# Mutating a nanobody against L-threonylcarbamoyladenylate synthase

The target was L-threonylcarbamoyladenylate synthase from Chloroflexota, or possibly one domain of it, and the binder was a nanobody (VHH). All structures and binding outcomes here were computed, and none was checked by experiment.

Target sequence: MIKTRILSINDPQAIPASKRIIQQGGLIAFPTDTIYGVACDVFNPQAIEAIYAAKGRPVEKALPVLIGDYHQLAELILNPDRRLERITAAFWPGPLTLVLRKNHKIPHQLSADVTIGVRMPNLDFTLTLLRETGPLATTSANRFRGPNPVDANDVIAQLGGRIDLLIDGGVTPGQTASTVADLTGRDIRILRPGPISLADLQSVAIDE

Starting design: EVQLVESGGGLVQAGGSLRLSCVASGITIDNKIMAWYRQPPGNERDWVATILLSMTFYADSVKGRFTVSRDNAKNTLYLQMNSLEPEDTATYYCWDNSSDIWGQGTLVTVSS

Backbone model:
Amino acid sequence: MIKTRILSINDPQAIPASKRIIQQGGLIAFPTDTIYGVACDVFNPQAIEAIYAAKGRPVEKALPVLIGDYHQLAELILNPDRRLERITAAFWPGPLTLVLRKNHKIPHQLSADVTIGVRMPNLDFTLTLLRETGPLATTSANRFRGPNPVDANDVIAQLGGRIDLLIDGGVTPGQTASTVADLTGRDIRILRPGPISLADLQSVAIDE
Amino acid sequence: EVQLVESGGGLVQAGGSLRLSCVASGITIDNKIMAWYRQPPGNERDWVATILLSMTFYADSVKGRFTVSRDNAKNTLYLQMNSLEPEDTATYYCWDNSSDIWGQGTLVTVSS
Repeated sequence: MIKTRILSINDPQAIPASKRIIQQGGLIAFPTDTIYGVACDVFNPQAIEAIYAAKGRPVEKALPVLIGDYHQLAELILNPDRRLERITAAFWPGPLTLVLRKNHKIPHQLSADVTIGVRMPNLDFTLTLLRETGPLATTSANRFRGPNPVDANDVIAQLGGRIDLLIDGGVTPGQTASTVADLTGRDIRILRPGPISLADLQSVAIDE
Repeated sequence: EVQLVESGGGLVQAGGSLRLSCVASGITIDNKIMAWYRQPPGNERDWVATILLSMTFYADSVKGRFTVSRDNAKNTLYLQMNSLEPEDTATYYCWDNSSDIWGQGTLVTVSS
């Protein structure tokens, strides 16, 4: 059992401590624009395995990746098309996860498929954090099939003693988790419904 | 096989301009994700600029001074560097996302 450190988003050490822990292959939890997430370095296979262990999550369930800046896509994805540009201009930052073709560098522990889910969360602190840490493999900060974590108490109740750091940003909006949309095929497919609809996506994608 | 060849580096006085070129062979750069990085003497390689489809992104240290662009007819990526400062002194590298290939680099030296 490890001692979970808790820092406020207003603590000047919140981002430096997060960066050190990520670089060391550790686990951090933080608020997003939907619910709290737990995350690790996207390129570290051992850290990825540690997320699955902390959550009791089946290894078959791939982890999405959060980014803080568009340029971070360059190391994560391959061969985007113009729909990506249009859709992200309209809905990122925001509660939309896009399933895209995975870069060869991404460990199979994160995703065994040829695809990767990516999202740019709409929360200024979290965008700043992600710019400093780089892209993070991130999932809900709960035990597998546990309740959605909308505040620090929810995270501690489920993952306390299993993660290195929790950034306390108060109560997240508690909305339905992000929309998950697959852009790898000719047609856009909704894999998980959320705040952004198929019609929303189609209206932007066909406007060439 | 994929190759990236940078050129256009050299010695320039502070306040000056240079345009770097990266000629690609073995791939077509149209709609590729490509980037410029730089390695200052004795330091790690730092990200400079990325082109992703029609979108361009820049490190804070170069915003407003550097412009990344591509010419699909010449299969060439460019980095236009204006208002150069001594801190811009580095070896500049072109990188292609899909092949994960780096060029050999071109040295830029900015004198005060």

Residues are numbered sequentially along each chain, not by an antibody scheme.

The starting nanobody sat across a patch of helices and loops. From CDR2, F57 lay against target Y70 and H71, L52 against L73, L53 against P80 and D81, and M55 against E85, which was also hydrogen-bonded to binder S54. I33 in CDR1 covered target A74, I77 and P80, and framework W47 met target H71. In CDR3, W95 rested on target A74, N97 hydrogen-bonded to the backbone of target A74 and I77, and D100 formed a salt bridge with target K105.

## 1. D100E

D100E was flagged for a possible loss of predicted affinity. The CDR3 aspartate had paired with target K105, whereas the longer glutamate lay against target H104 and hydrogen-bonded to it. The new contact probably did not make up for the salt bridge.

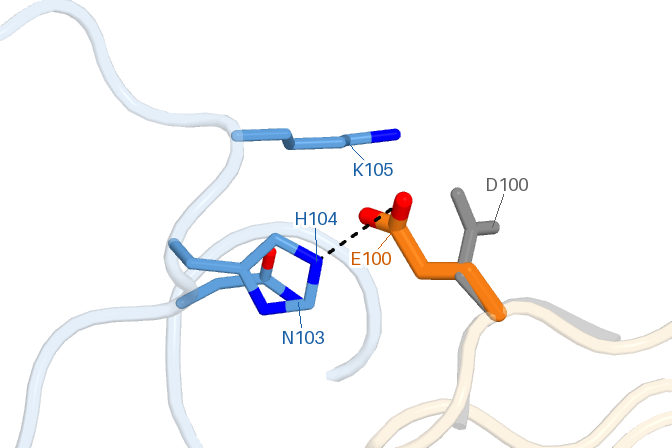
D100E near target N103, H104 and K105, with the old side chain gray, the new one orange and target residues blue. Here and below, any dashes link polar atoms that lie close in one sampled model; some don't hold up in repeat predictions, and the text doesn't count them.

## 2. S98E

The prediction placed S98E about level with the starting design, and it was not kept. The CDR3 serine had grazed target L78, N79 and H104, and glutamate grazed only L78 and N79. Neither side chain seemed to contribute much.

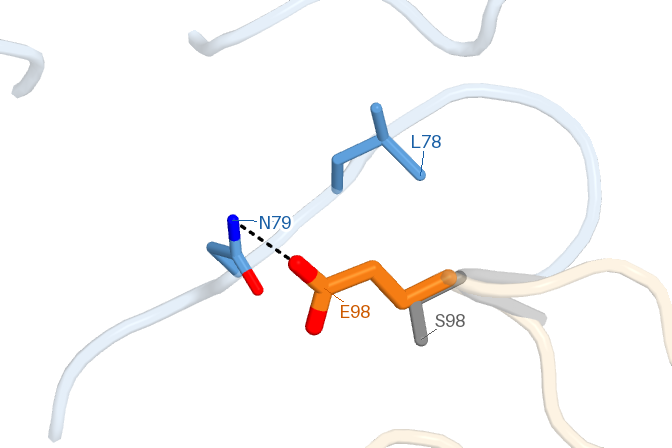
S98E beside target L78 and N79.

## 3. N97T

Following N97T, the nanobody was predicted to bind more weakly. Asparagine had hydrogen-bonded to the backbone of target A74 and I77, and the variant could not be placed reliably. A shorter, branched threonine may be unable to reach those backbone groups.

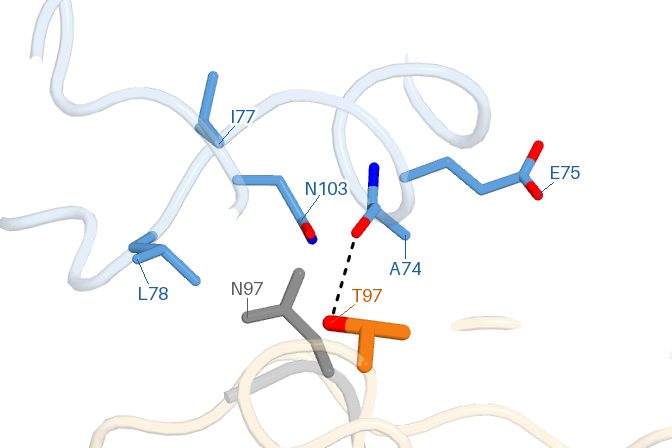
N97T with target A74, I77 and their neighbors.

## 4. N31Q, S54E and N97Y

The binder with N31Q, S54E and N97Y was expected to bind far less tightly than the starting design. No dependable pose emerged. Binder N31 had only brushed target P80 and R82, but S54 and N97 had both supplied hydrogen bonds. An acid facing target E85 or a bulky ring against the target backbone could each have hurt.

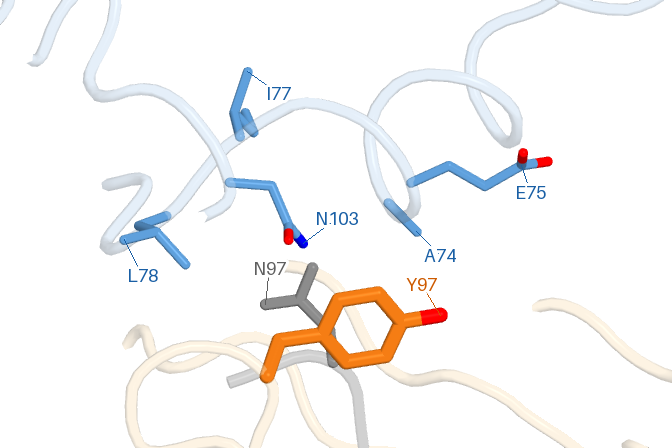
N97Y near target A74, E75 and I77.

## 5. I33R, S54I and F57M

Together, I33R, S54I and F57M pointed to a possible drop in computed affinity. Their new contacts were uncertain. The mutations put a charge where isoleucine had covered nonpolar target A74, I77 and P80, removed the hydroxyl bonded to target E85, and took a ring away from target Y70 and H71. Any of these might explain the drop.

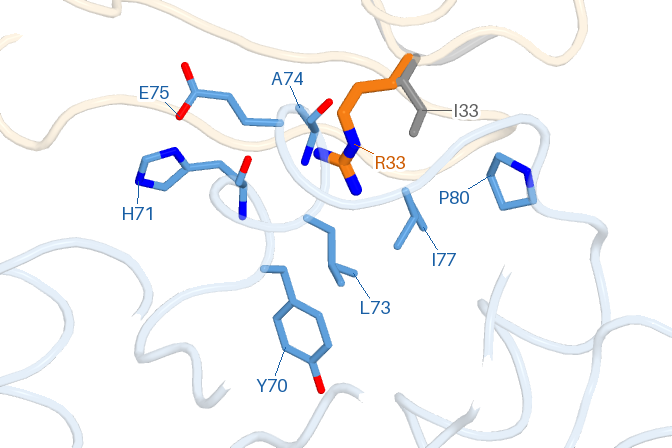
I33R laid onto the earlier design's pose, near target A74, I77 and P80.

## 6. M55W, N97M and D100E

Modelling ranked M55W, N97M and D100E below the starting design. The binding geometry was unresolved. Methionine cannot reproduce the amide hydrogen bonds of binder N97, and D100E had already fared poorly alone, so the effect of tryptophan near target E85 could not be read.

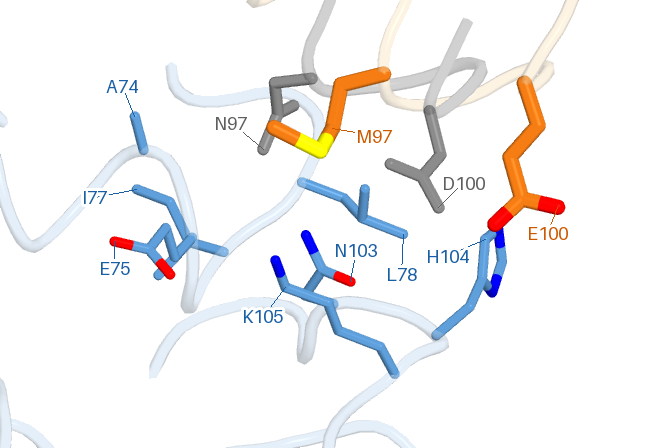
N97M and D100E with target A74, I77, H104 and K105.

## 7. S98D

With S98D, predicted binding weakened. Serine had only skimmed target L78, N79 and H104, and the variant had no trustworthy placement. Glutamate had been tolerated here, so charge alone was an unlikely cause, and the contacts offered no other.

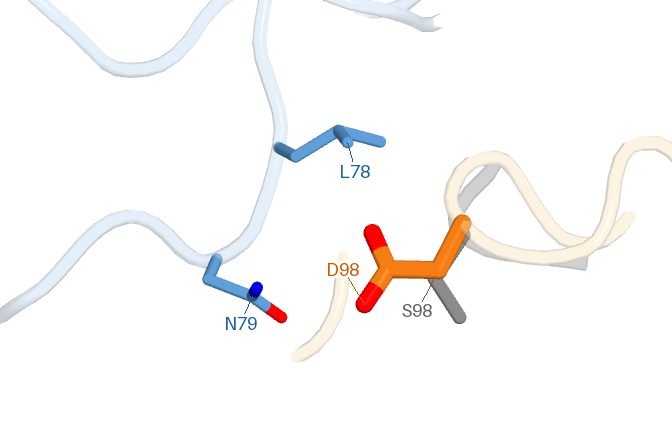
S98D next to target L78 and N79.

## 8. N31E

The N31E variant was expected to bind about as well as the starting design, which stayed in place. The CDR1 asparagine had brushed target P80 and R82, while glutamate brushed only R82. Despite the opposite charges, no salt bridge appeared.

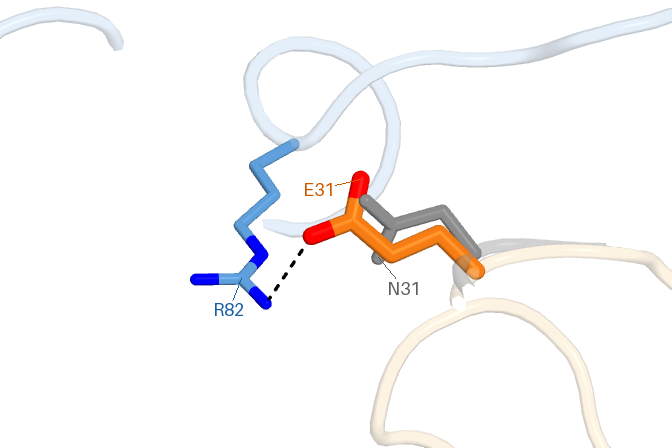
N31E and target R82.

## 9. N31V, L52A and L53N

N31V, L52A and L53N drew a flag for a possible large loss of predicted affinity. The two CDR2 leucines had rested on target L73, P80 and D81, and the variant found no convincing fit. Shrinking one and making the other polar plausibly weakened hydrophobic packing, though N31V may have contributed.

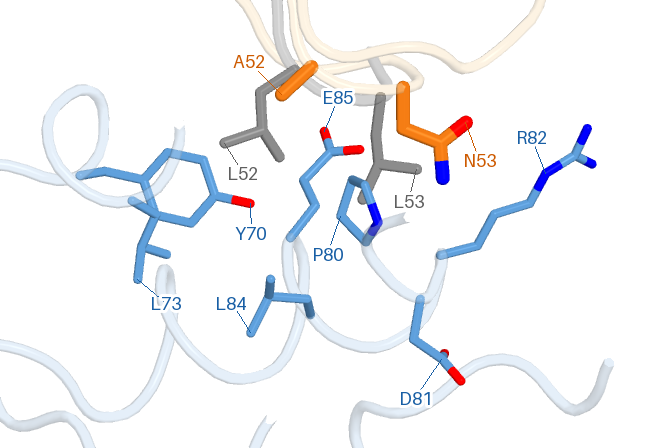
L53N and L52A among target L73, P80, D81 and L84.

## 10. T50V, L52E and F57W

The calculation put T50V, L52E and F57W far below the starting design. Binder T50 had lightly touched target H71 and A74, L52 had met target L73, and F57 had covered target Y70 and H71. A charge beside nonpolar L73 was one plausible cost, but with combined mutations and an uncertain pose, the cause stayed open.

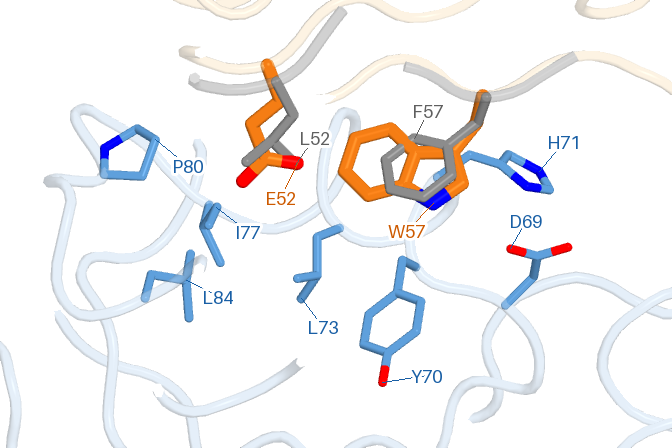
F57W and L52E near target Y70, H71 and L73.

## 11. K32R, M55W and N97Q

Following K32R, M55W and N97Q, the nanobody was predicted to bind more strongly, and all three were carried forward. Where methionine had met only target E85, tryptophan also spread over Y70 and L73, an aromatic and aliphatic surface suited to its broad ring. Binder Q97 kept an amide and the hydrogen bonds to the backbone of target A74 and I77. Binder R32, like the lysine, just grazed target N79.

Elsewhere, binder L52 gained target A74 and binder L53 gained target L84, while binder W47, W95 and D100 lost their packing against target H71, A74 and K105, respectively. No single mutation could be credited.

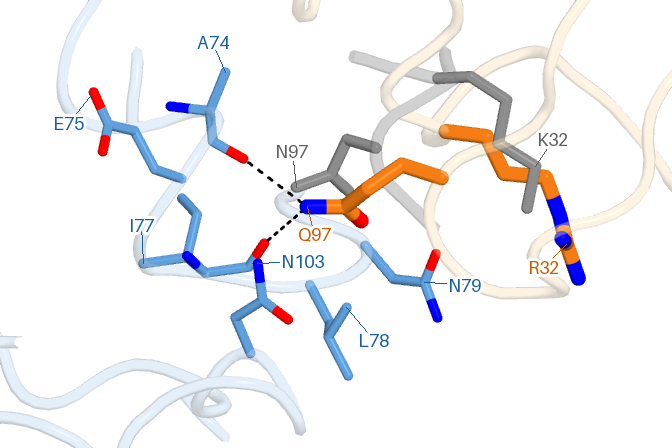
N97Q and K32R with target A74, I77 and N79.

## 12. S98A

The binder with S98A was expected to bind more tightly than the best design so far, and replaced it. Alanine made the same faint contacts as serine with target L78, N79 and H104, so these did not explain the gain. Binder W47 returned to target H71, perhaps through a small shift in seating.

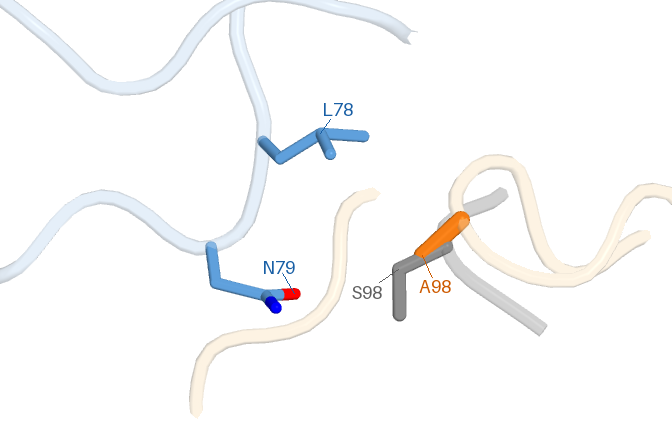
S98A beside target L78 and N79.

## 13. D30K

D30K registered as a possible loss of modelled affinity and was dropped. Neither side chain held a steady contact with the target. Binder W47 came away from target H71, suggesting an indirect effect whose cause was unclear.

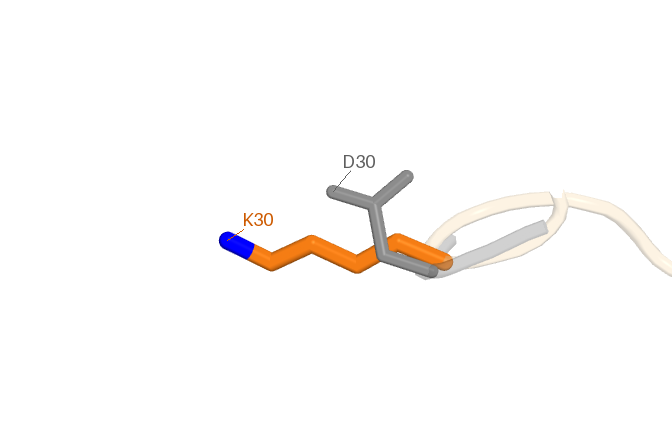
D30K, with no target residue close enough to draw.

## 14. S54Y

The prediction placed S54Y far below the best design so far. Serine had held target E85 through hydrogen bonds, including a backbone one. Tyrosine instead hydrogen-bonded to target R82 and lay against R82 and E85, while binder L53 lost its contact with E85. The ring probably disrupted a close polar fit that its new contacts could not replace.

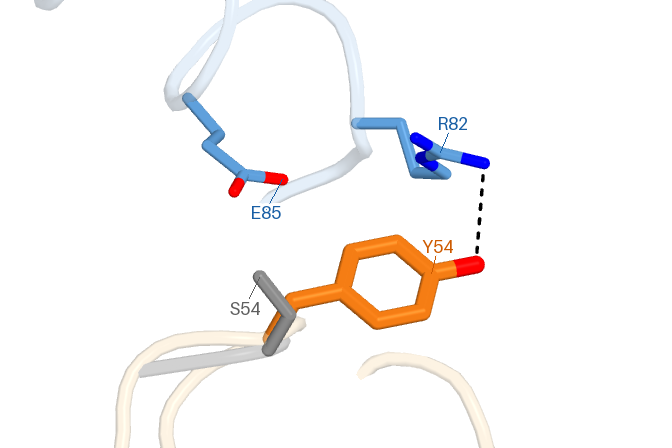
S54Y with target R82 and E85.

## 15. S54G

After S54G, computed binding was weaker. Glycine made only glancing contact with target E85, without serine's hydrogen bonds, and binder W47 lost target H71. Taken with S54Y, this suggested that small size was not enough and that the serine hydroxyl mattered.

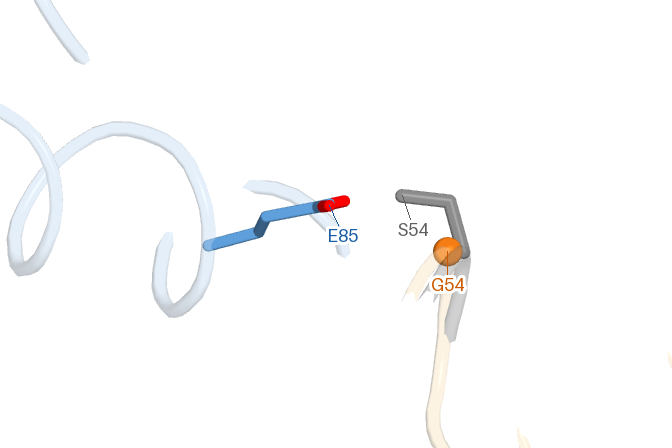
S54G facing target E85.

## 16. L52I

The L52I variant was expected to bind far more tightly than the best design so far, and was kept. Leucine had contacted target L73 and A74, while isoleucine contacted only A74. The contacts did not explain so large a gain, though branching nearer the backbone may have fitted the helix better or steadied CDR2.

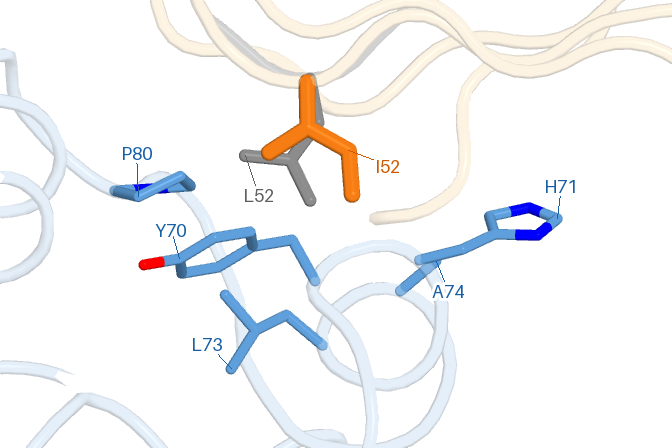
L52I near target H71, L73 and A74.

## 17. T50S, S54G and W55D

T50S, S54G and W55D were flagged for a possible steep fall in predicted affinity and were not kept. The variant could not be positioned with confidence. Binder T50 had by now been hydrogen-bonded to target H71, S54 to target E85, and W55 had covered target Y70, L73, L84 and E85. S54G had been unfavorable alone, and trading the large ring for an acid near E85 probably added to the cost.

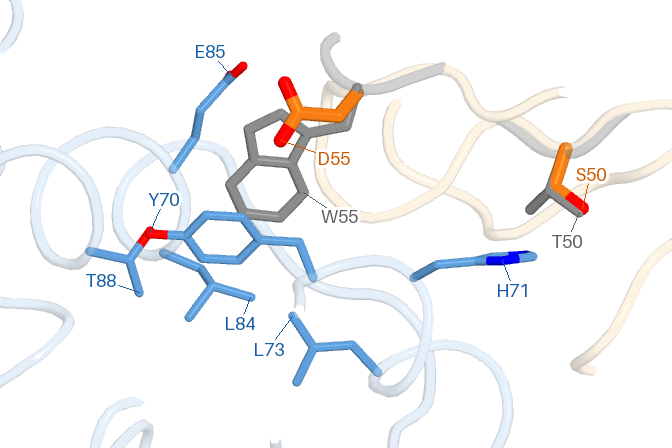
W55D and T50S laid onto the earlier design's pose, near target Y70, H71, L73, L84 and E85.

## The final design

The best design overall carried K32R, L52I, M55W, N97Q and S98A. It ranked far above the start in predicted binding, and its interface was modelled with confidence.

Final sequence: EVQLVESGGGLVQAGGSLRLSCVASGITIDNRIMAWYRQPPGNERDWVATIILSWTFYADSVKGRFTVSRDNAKNTLYLQMNSLEPEDTATYYCWDQASDIWGQGTLVTVSS

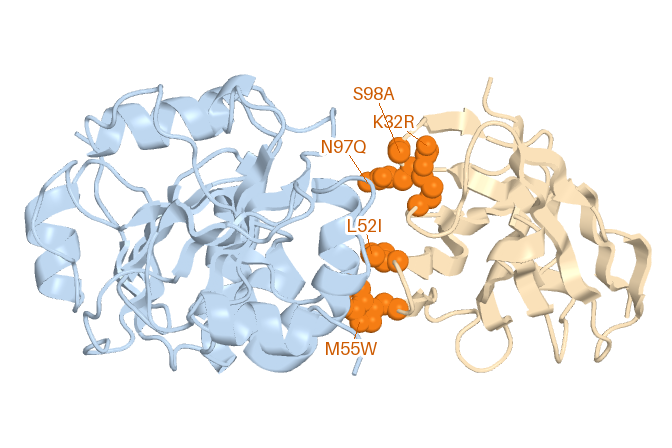
The whole final complex, with the target pale blue, the binder pale orange and side chains that differ from the start as orange spheres.

## What this target wants from a binder

The predictions favored a largely hydrophobic CDR2: isoleucine at 52 against target A74, leucine at 53 over target P80, D81, L84 and E85, tryptophan at 55 across target Y70, L73, L84 and E85, and phenylalanine at 57 on target Y70 and H71. Binder I33 and W47 extended this surface. Among these positions, only 52 was tested alone.

Favored polar contacts came from a serine at 54 for target E85 and an amide at 97 for the backbone of target A74 and I77. In the final model, binder T50 also hydrogen-bonded to target H71, and binder R32 to target N79. At the rim, alanine was the best residue tried at 98.

The predictions argued against tyrosine or glycine at binder position 54, threonine at 97, aspartate at 98, lysine at 30 and glutamate at 100. Less directly, the combined mutations argued against putting charged, polar or much smaller side chains into the hydrophobic patch.